Designing a minibinder against a methyltransferase type 11 domain-containing protein

The site on this methyltransferase type 11 domain-containing protein poses a problem of mixed chemistry: a binder must cover aromatic and aliphatic side chains, many on loops, while accommodating the polar and charged groups beside them.

Target sequence: MLSQVIEKIYDHRRSDSLANDLRRKRFALFNSLIKSTRTPLKILDVGGRPSFWENTGLLNQEGLELEITLLNIEQINHPKFKCVVGDARNMYQFKDLEFDIVFSNSVIEHVGDYNDQLQMANEVKRVGKKYFIQTPNLYFPIEPHFVFPFFQFLPVVLRVWLLTHFNLGWRKKTPDKQKALSSVTSIKLLSKQKLMSLFPEGNLYQEKFWYFTKSFIVYGGW

Starting binder, 64 residues with three helices: DDEDIAKFFKLLIEAKKTGDPDVVKQFVDFLEKMKDSVPDEDKEEYKEFVKAFKKFLKKKGLLN

Co-folded model of the target and the binder:
């Protein structure tokens, strides 16, 4: 029954209507913010992929000119986007306020511990006049990377054991304990308080799912 | 410790198998006890999280 309830929350998350509604609202917020800005807009997408921007329709929208730079830890080659290899915690290749907007979805929870996340937050604010940063909420009943109920609250030993024995979401079974430990500890989800400590000047938008906050958007400089 | 980990794992497995309201209540009680392990600055949002989970379970008829 409890597992069925958690699976029902997960099924609603996978449901096209509810998940698409959250993504649609996120994009609507971003669109409303950029309509108040002048073009051309220089956007840095930290951890972004070309397909995201191609699927938004913004690249072809009349009266809106976007210059998109994608920053990733690995090289991406694409004819329409400037792709830069780099570390979000140290974006030395970019000048202060080089971009009108720094955009990032689901990256800051992957860059390390709080100090690493602070480094990324500082670099985001250094290189961008404005920012729009999305990250999953620590206090949600399903951990989104392992797709397992309450995974983020389990003792590390149990998290490692589960990954050494099972596929967990997009993470494949990892029998090597050292690799499994590295995988389960590489993700540091943020609470609301921790996120706002990184972006104390920012505005917070809470992406609701039923009675829960599924994820956060912090945006500032608008 | 190892004994607490084993109890938590057994409780999670039993809750998944049975859906027994008493096991659901025990799991919720465990989540409330975990408040003591939550950072002080997060305690209020953790309380709100557990409250939301209880409200969801009550709406679904899984908790009184």
């Amino acid at each position: 029954m409890l597992s069925q309830v958690i699976e029902k929350i997960y099924d609603h998350r996978r449901s096209d209507s509810l998940a698409n509604d959250l993504r649609r609202k996120r994009f609507a917020l971003f669109n409303s913010l950029i309509k108040s800005t002048r073009t051309p807009l220089k956007i840095l997408d930290v951890g972004g992929r070309p397909s995201f921007w191609e699927n938004t329709g913004l690249l072809n929208q009349e009266g809106l000119e976007l210059e998109i730079t994608l920053l990733n830890i690995e090289q991406i080659n694409h004819p329409k986007f400037k792709c830069v290899v780099g570390d979000a915690r140290n974006m030395y290749q970019f000048k202060d306020l080089e971009f009108d907007i720094v955009f990032s979805n689901s990256v800051i929870e992957h860059v390390g511990d709080y100090n690493d996340q602070l480094q990324m937050a500082n670099e985001v604010k250094r290189v961008g006049k404005k920012y729009f940063i999305q990250t999953p909420n620590l206090y949600f009943p399903i951990e989104p990377h392992f797709v397992f109920p309450f995974f983020q609250f389990l003792p590390v030993v149990l998290r490692v054991w589960l990954l050494t024995h099972f596929n967990l979401g997009w993470r494949k079974k990892t029998p090597d304990k050292q690799k499994a430990l590295s995988s389960v500890t590489s993700i540091k989800l943020l609470s609301k308080q921790k996120l706002m400590s990184l972006f104390p000047e920012g505005n917070l938008y809470q992406e609701k799912f039923w009675y829960f906050t599924k994820s956060f958007i912090v945006y500032g400089g608008w | 410790d190892d004994e607490d980990i084993a109890k938590f794992f057994k409780l999670l497995i039993e809750a998944k198998k049975t859906g027994d309201p008493d096991v659901v209540k025990q799991f919720v009680d465990f989540l409330e006890k975990m408040k003591d392990s939550v950072p002080d600055e997060d305690k209020e949002e953790y309380k709100e999280f557990v409250k939301a989970f209880k409200k969801f379970l009550k709406k679904k008829g899984l908790l009184n």

All structures and binding effects described here come from prediction rather than measurement. Each variant is compared with its parent sequence, the best design up to that point.

1. L57W enlarges a binder helix 3 leucine that grazes target Leu2 and Val5. The variant matches the parent sequence in silico and is not kept. Trp57 finds no stable partner, and the binder shifts, gaining one contact while losing others.

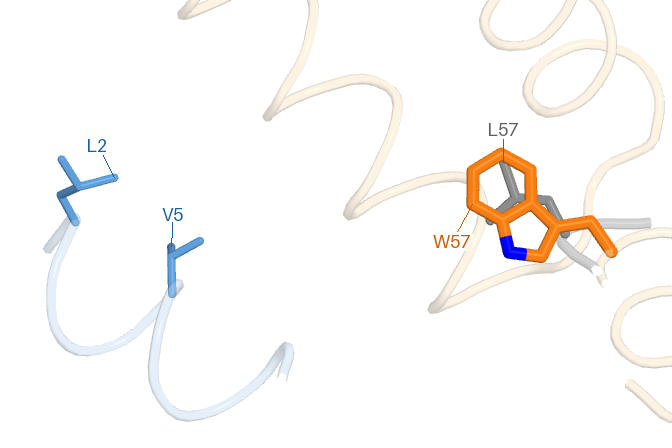
L57W beside target Leu2 and Val5, with the old side chain gray, the new one orange and target residues blue. Only one of the repeated predictions is pictured each time, with dashes for its possible hydrogen bonds; the description keeps to bonds found in a majority of the models.

2. E45T+F49Y alters two helix 3 residues. Binder Glu45 lies against target Tyr139, Ser191 and Lys192 and hydrogen-bonds to the backbone of Lys192 and Gln193, while binder Phe49 nestles among target Tyr139, Phe140, Pro141, Phe150, Phe153 and Phe212. The pair underperforms severely in silico, with no reliable binding geometry. Threonine may be too short to reach the backbone, or the tyrosine hydroxyl may be costly to bury.

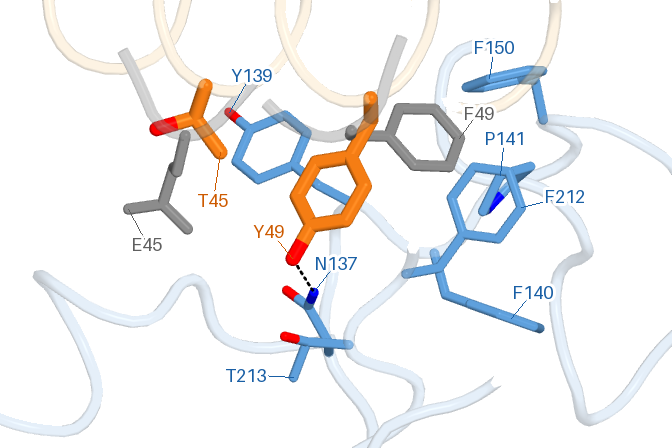
E45T+F49Y with target residues including Tyr139, Pro141, Phe150 and Phe212.

3. M34E+F49W changes binder Met34, which brushes target Phe153 from helix 2, along with Phe49 in its aromatic pocket. In silico, the variant falls far below the parent sequence. It cannot be placed with confidence, perhaps because of charge beside a nonpolar surface, crowding in the pocket, or both.

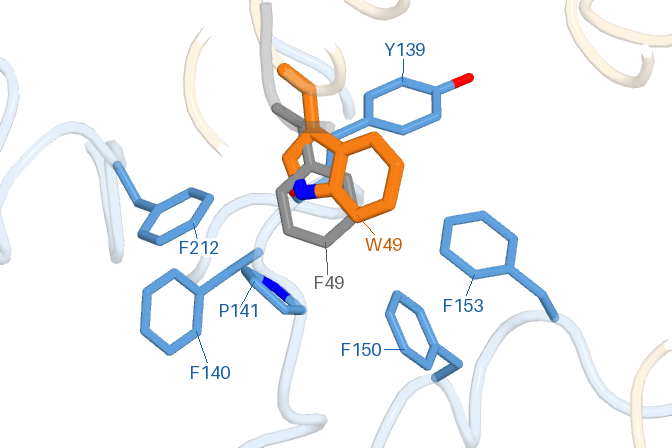
F49W among target Tyr139, Phe140, Pro141, Phe150, Phe153 and Phe212.

4. E45N+F49G shortens the binder's backbone-bonding glutamate and deletes its pocket-filling ring. This variant underperforms by a wide margin in silico, and no dependable complex emerges. Glycine would empty the pocket and could loosen the helix, though its effect cannot be separated from asparagine's.

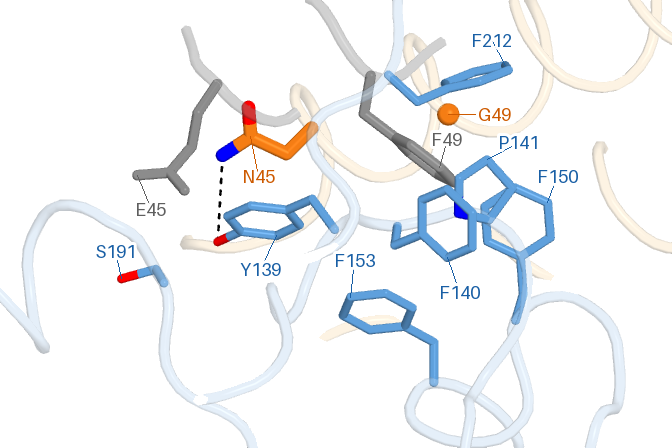
E45N+F49G with target residues including Tyr139, Phe150 and Ser191.

5. E41Q+F49I neutralizes binder Glu41, which forms a salt bridge with target Lys194, and makes the pocket residue aliphatic. The computed result is far worse than the parent sequence, with the binder's placement uncertain. Either the lost charge pair or the branched shape of isoleucine could be responsible.

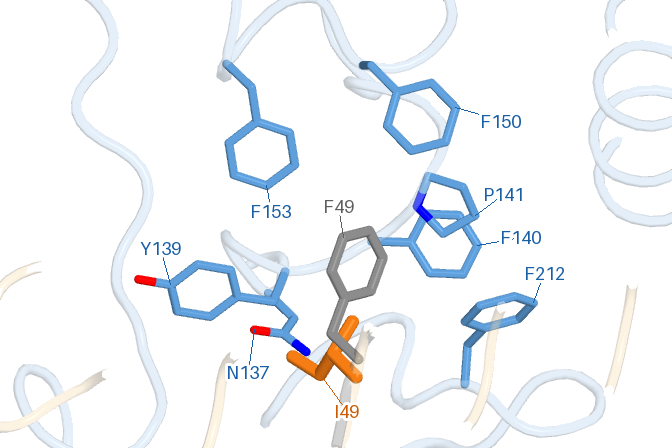
F49I laid onto the parent's pose, near target Tyr139, Phe150 and Phe212.

6. F56T replaces a binder helix 3 ring that contacts target Val5, Ile9, Trp210, Tyr211 and Phe212. This single mutation underperforms drastically in silico and leaves no convincing pose. A small polar side chain probably cannot span that hydrophobic patch. The starting design remains the parent sequence.

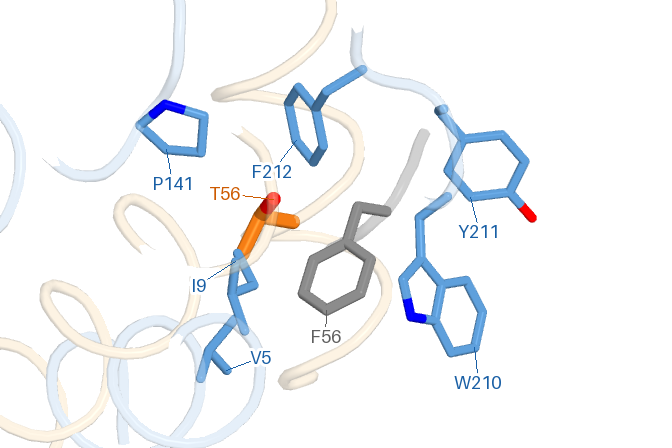
F56T laid onto the parent's pose, near target Val5, Ile9, Trp210, Tyr211 and Phe212.

7. K16V+K51E replaces two binder lysines: Lys16 on helix 1 rests against target Ser3, while Lys51 on helix 3 has no lasting target contact. The variant outperforms in silico and becomes the parent sequence. Val16 makes a backbone hydrogen bond with target Ser3 and packs against Ile6, and binder Leu12 gains target Phe150. Glu51 stays out of contact. Better packing or reduced positive charge may help, but neither mutation can be credited alone.

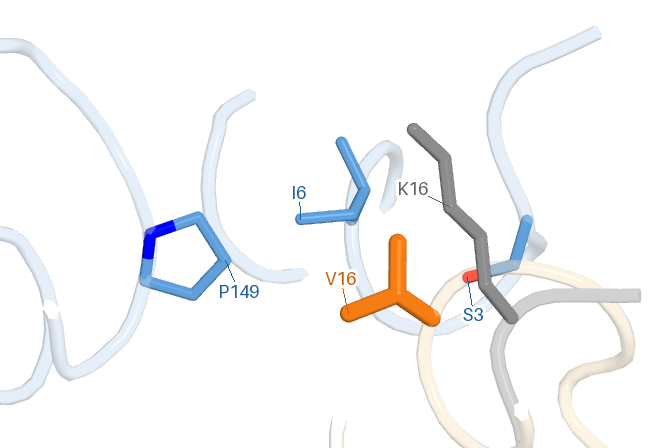
K16V beside target Ser3, Ile6 and Pro149.

8. F49M puts a flexible chain in place of the binder's ring in the aromatic pocket. It underperforms in silico and is dropped. Met49 still reaches target Tyr139, Pro141 and Phe150 but loses Phe140, Phe153 and Phe212, suggesting that hydrophobicity only partly substitutes for a broad, flat ring.

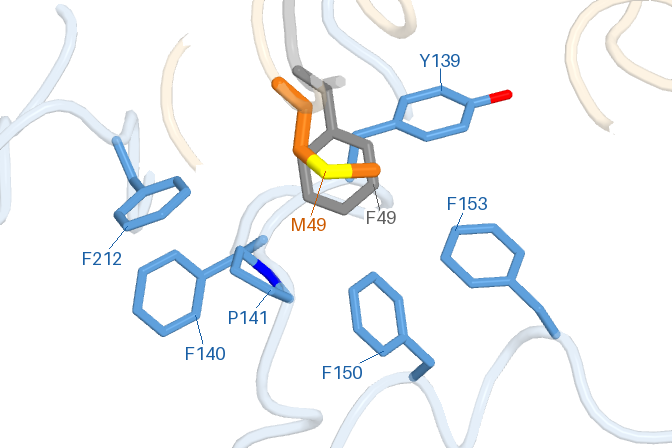
F49M among target Tyr139, Phe140, Pro141, Phe150, Phe153 and Phe212.

9. K17R exchanges a binder helix 1 lysine that just reaches target Ser3. The prediction is essentially unchanged, so the parent sequence stands. Arginine keeps the same charge and the same marginal contact.

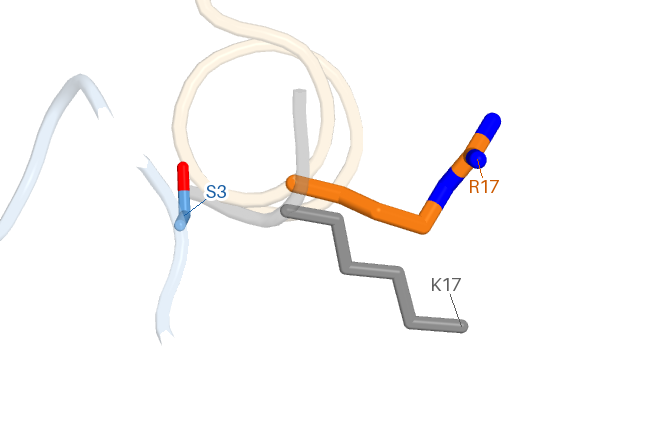
K17R beside target Ser3.

10. I5A trims a binder helix 1 isoleucine that leans on target Pro155. In silico it outperforms the parent sequence, and it is carried forward. Ala5 retains that contact, binder Glu45 trades a hydrogen bond to target Asn137 for packing against Ser191, and binder Lys60 meets target Trp210. A smaller side chain may let the binder settle more comfortably, although the contacts give no clear explanation.

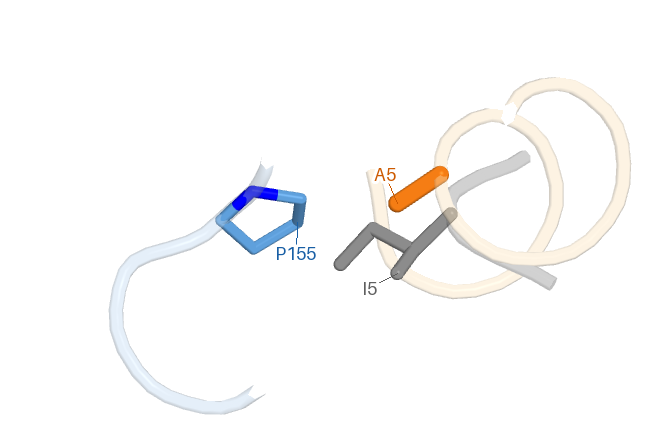
I5A beside target Pro155.

11. F49Q swaps the binder's ring in the aromatic pocket for an amide. The variant underperforms heavily in silico, and its pose is unresolved. Burying a polar group among nonpolar rings probably costs hydration while returning little packing.

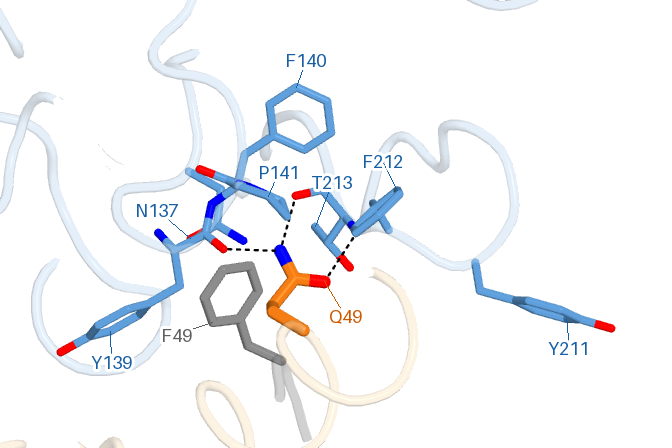
F49Q with target residues including Tyr139, Phe140, Pro141 and Phe212.

12. F49W, now on its own, enlarges that same pocket residue. A large computed loss follows, with no trustworthy placement. Tryptophan is therefore damaging even without M34E, and the pocket appears to select for size and shape as well as aromatic character.

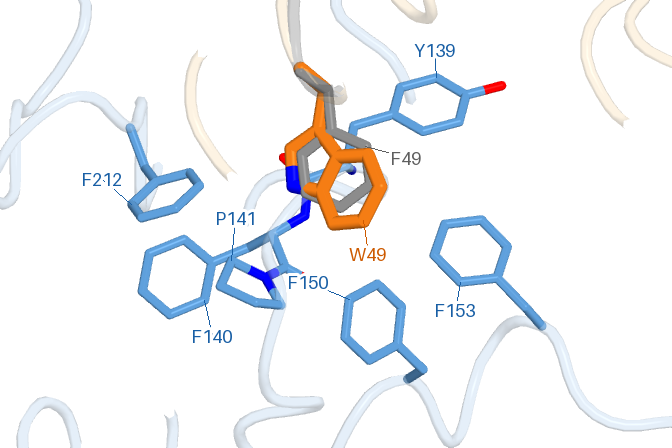
F49W laid onto the parent's pose, near target Tyr139, Phe150, Phe153 and Phe212.

13. K55H+F56Y changes binder Lys55, which lies along target Tyr211, and binder Phe56, now against target Ile9, Trp210, Tyr211 and Phe212. The pair underperforms in silico and is set aside. Both new residues keep their aromatic neighbors, and Tyr56 hydrogen-bonds to the backbone of target Ile9. That bond may not repay the cost of desolvating a hydroxyl, though histidine could also be at fault.

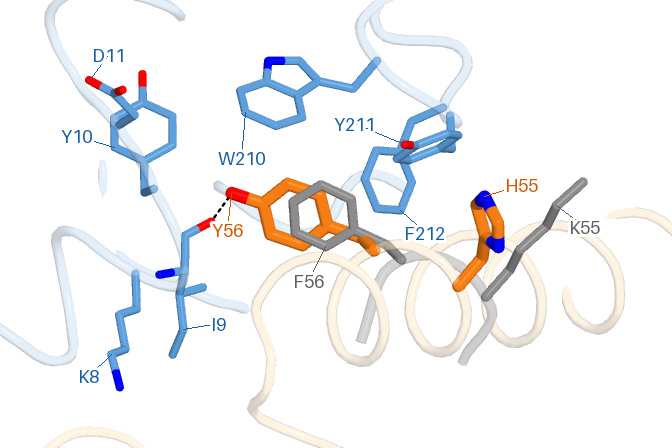
K55H+F56Y with target residues including Ile9, Trp210, Tyr211 and Phe212.

14. V16E puts an acid at binder position 16, where valine by now rests on target Leu2. The variant outperforms in silico and takes over as the parent sequence. Glu16 hydrogen-bonds to the backbone of target Met1 and Leu2, and binder Ala15, Glu16, Phe27 and Phe53 all pack around Met1, while binder Phe56 and Lys60 each lose a contact. A carboxylate suits exposed backbone NH groups and plausibly holds the target's N-terminus against the binder.

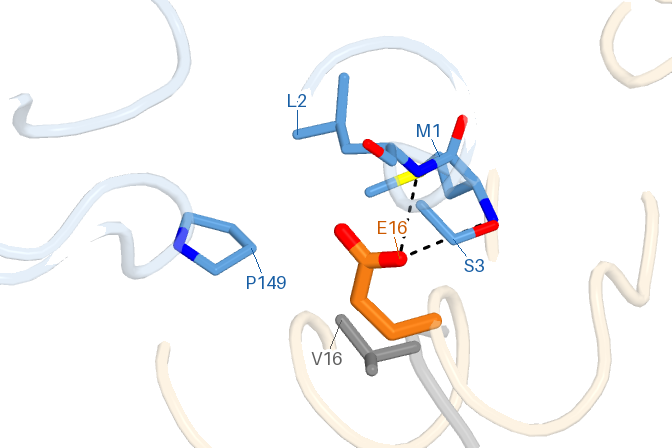
V16E beside target Met1, Leu2, Ser3 and Pro149.

15. K17R returns in this new background, where binder Lys17 has no persistent target contact. It is level with the parent sequence in silico and is not adopted. Arg17 also lacks a partner, and a regained contact between binder Lys60 and target Trp210 brings no evident benefit.

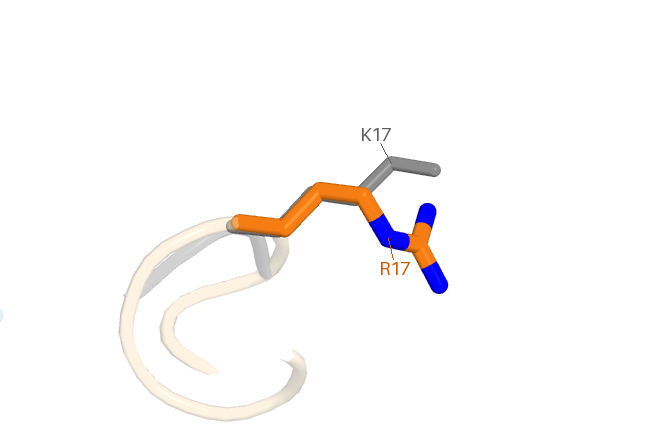
K17R, with no target residue close enough to be drawn.

16. F27W enlarges a binder helix 2 ring that touches target Met1 and Phe150. In silico, this underperforms the parent sequence. Trp27 keeps target Phe150 but exchanges Met1 for Leu2, and the pose moves. Helix 3 gains contacts, while binder Ala5 loses target Pro155 and binder Phe8 loses target Phe150 and Phe153. The extra bulk seems to displace helix 1.

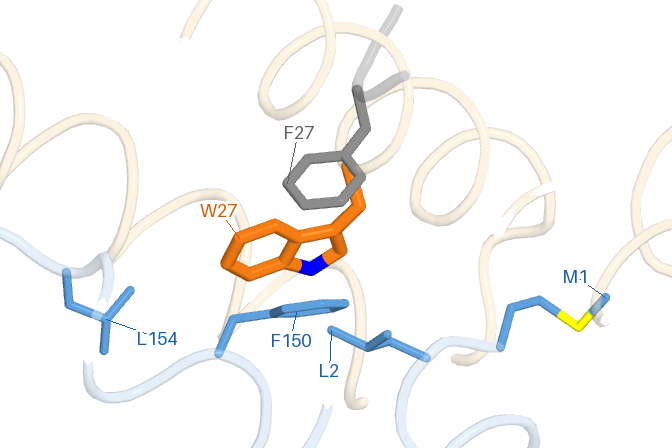
F27W beside target Met1, Leu2, Phe150 and Leu154.

17. A52G removes a binder helix 3 methyl group that sits against target Tyr211 and Phe212. The computed outcome is about even, and alanine stays. Gly52 only skims the two rings, so that small contact apparently contributes little.

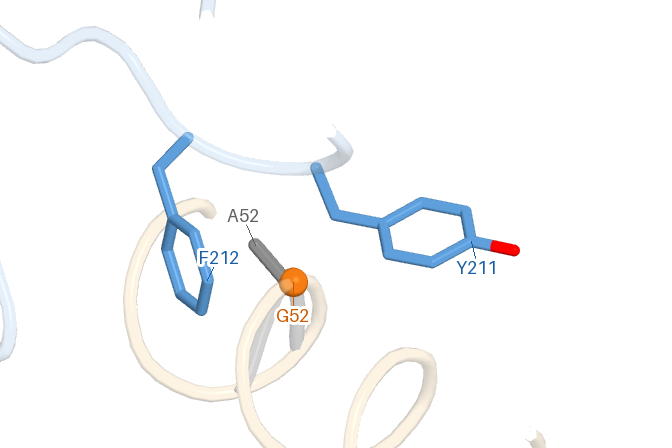
A52G beside target Tyr211 and Phe212.

18. D2L replaces a binder aspartate at the start of helix 1 that has no regular target partner. The variant ties with the parent sequence in silico and is not retained. The new leucine scarcely reaches target Val157, probably burying too little surface to matter.

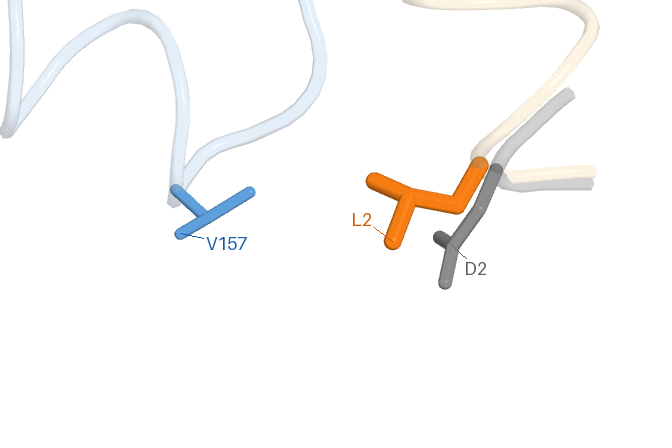
D2L beside target Val157.

The best design carries I5A+K16E+K51E. It far outperforms the starting binder in silico, and its interface is predicted with confidence.

Final sequence: DDEDAAKFFKLLIEAEKTGDPDVVKQFVDFLEKMKDSVPDEDKEEYKEFVEAFKKFLKKKGLLN

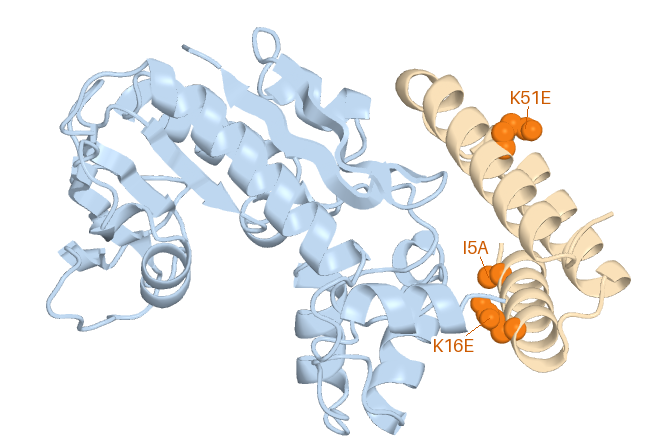
The final complex, with the target pale blue, the binder pale orange and side chains that differ from the start as orange spheres.

The predictions favor a hydrophobic center built on binder Phe49, in the pocket around target Pro141 and Phe150, and binder Phe56, against target Trp210, Tyr211 and Phe212. Every variant that replaces either ring fares worse. Binder Phe8, Phe9, Leu12, Phe27, Leu31 and Phe53 extend this surface, though among them only Phe27 is tested.

Around that center, the models favor a small residue at binder position 5 and a glutamate at 16 to engage the target's N-terminal backbone, an interaction that could differ if the target chain were longer. Binder Glu41, Asp42 and Glu45 supply polar contacts to target Tyr139 and the stretch from Ser191 to Lys194, but their individual worth, like that of binder Glu51, is not isolated. The predictions argue against tryptophan at binder positions 27 and 49 and against smaller or more polar residues at 49 and 56, and they show little to gain from the mutations tried at 2, 17, 52 and 57.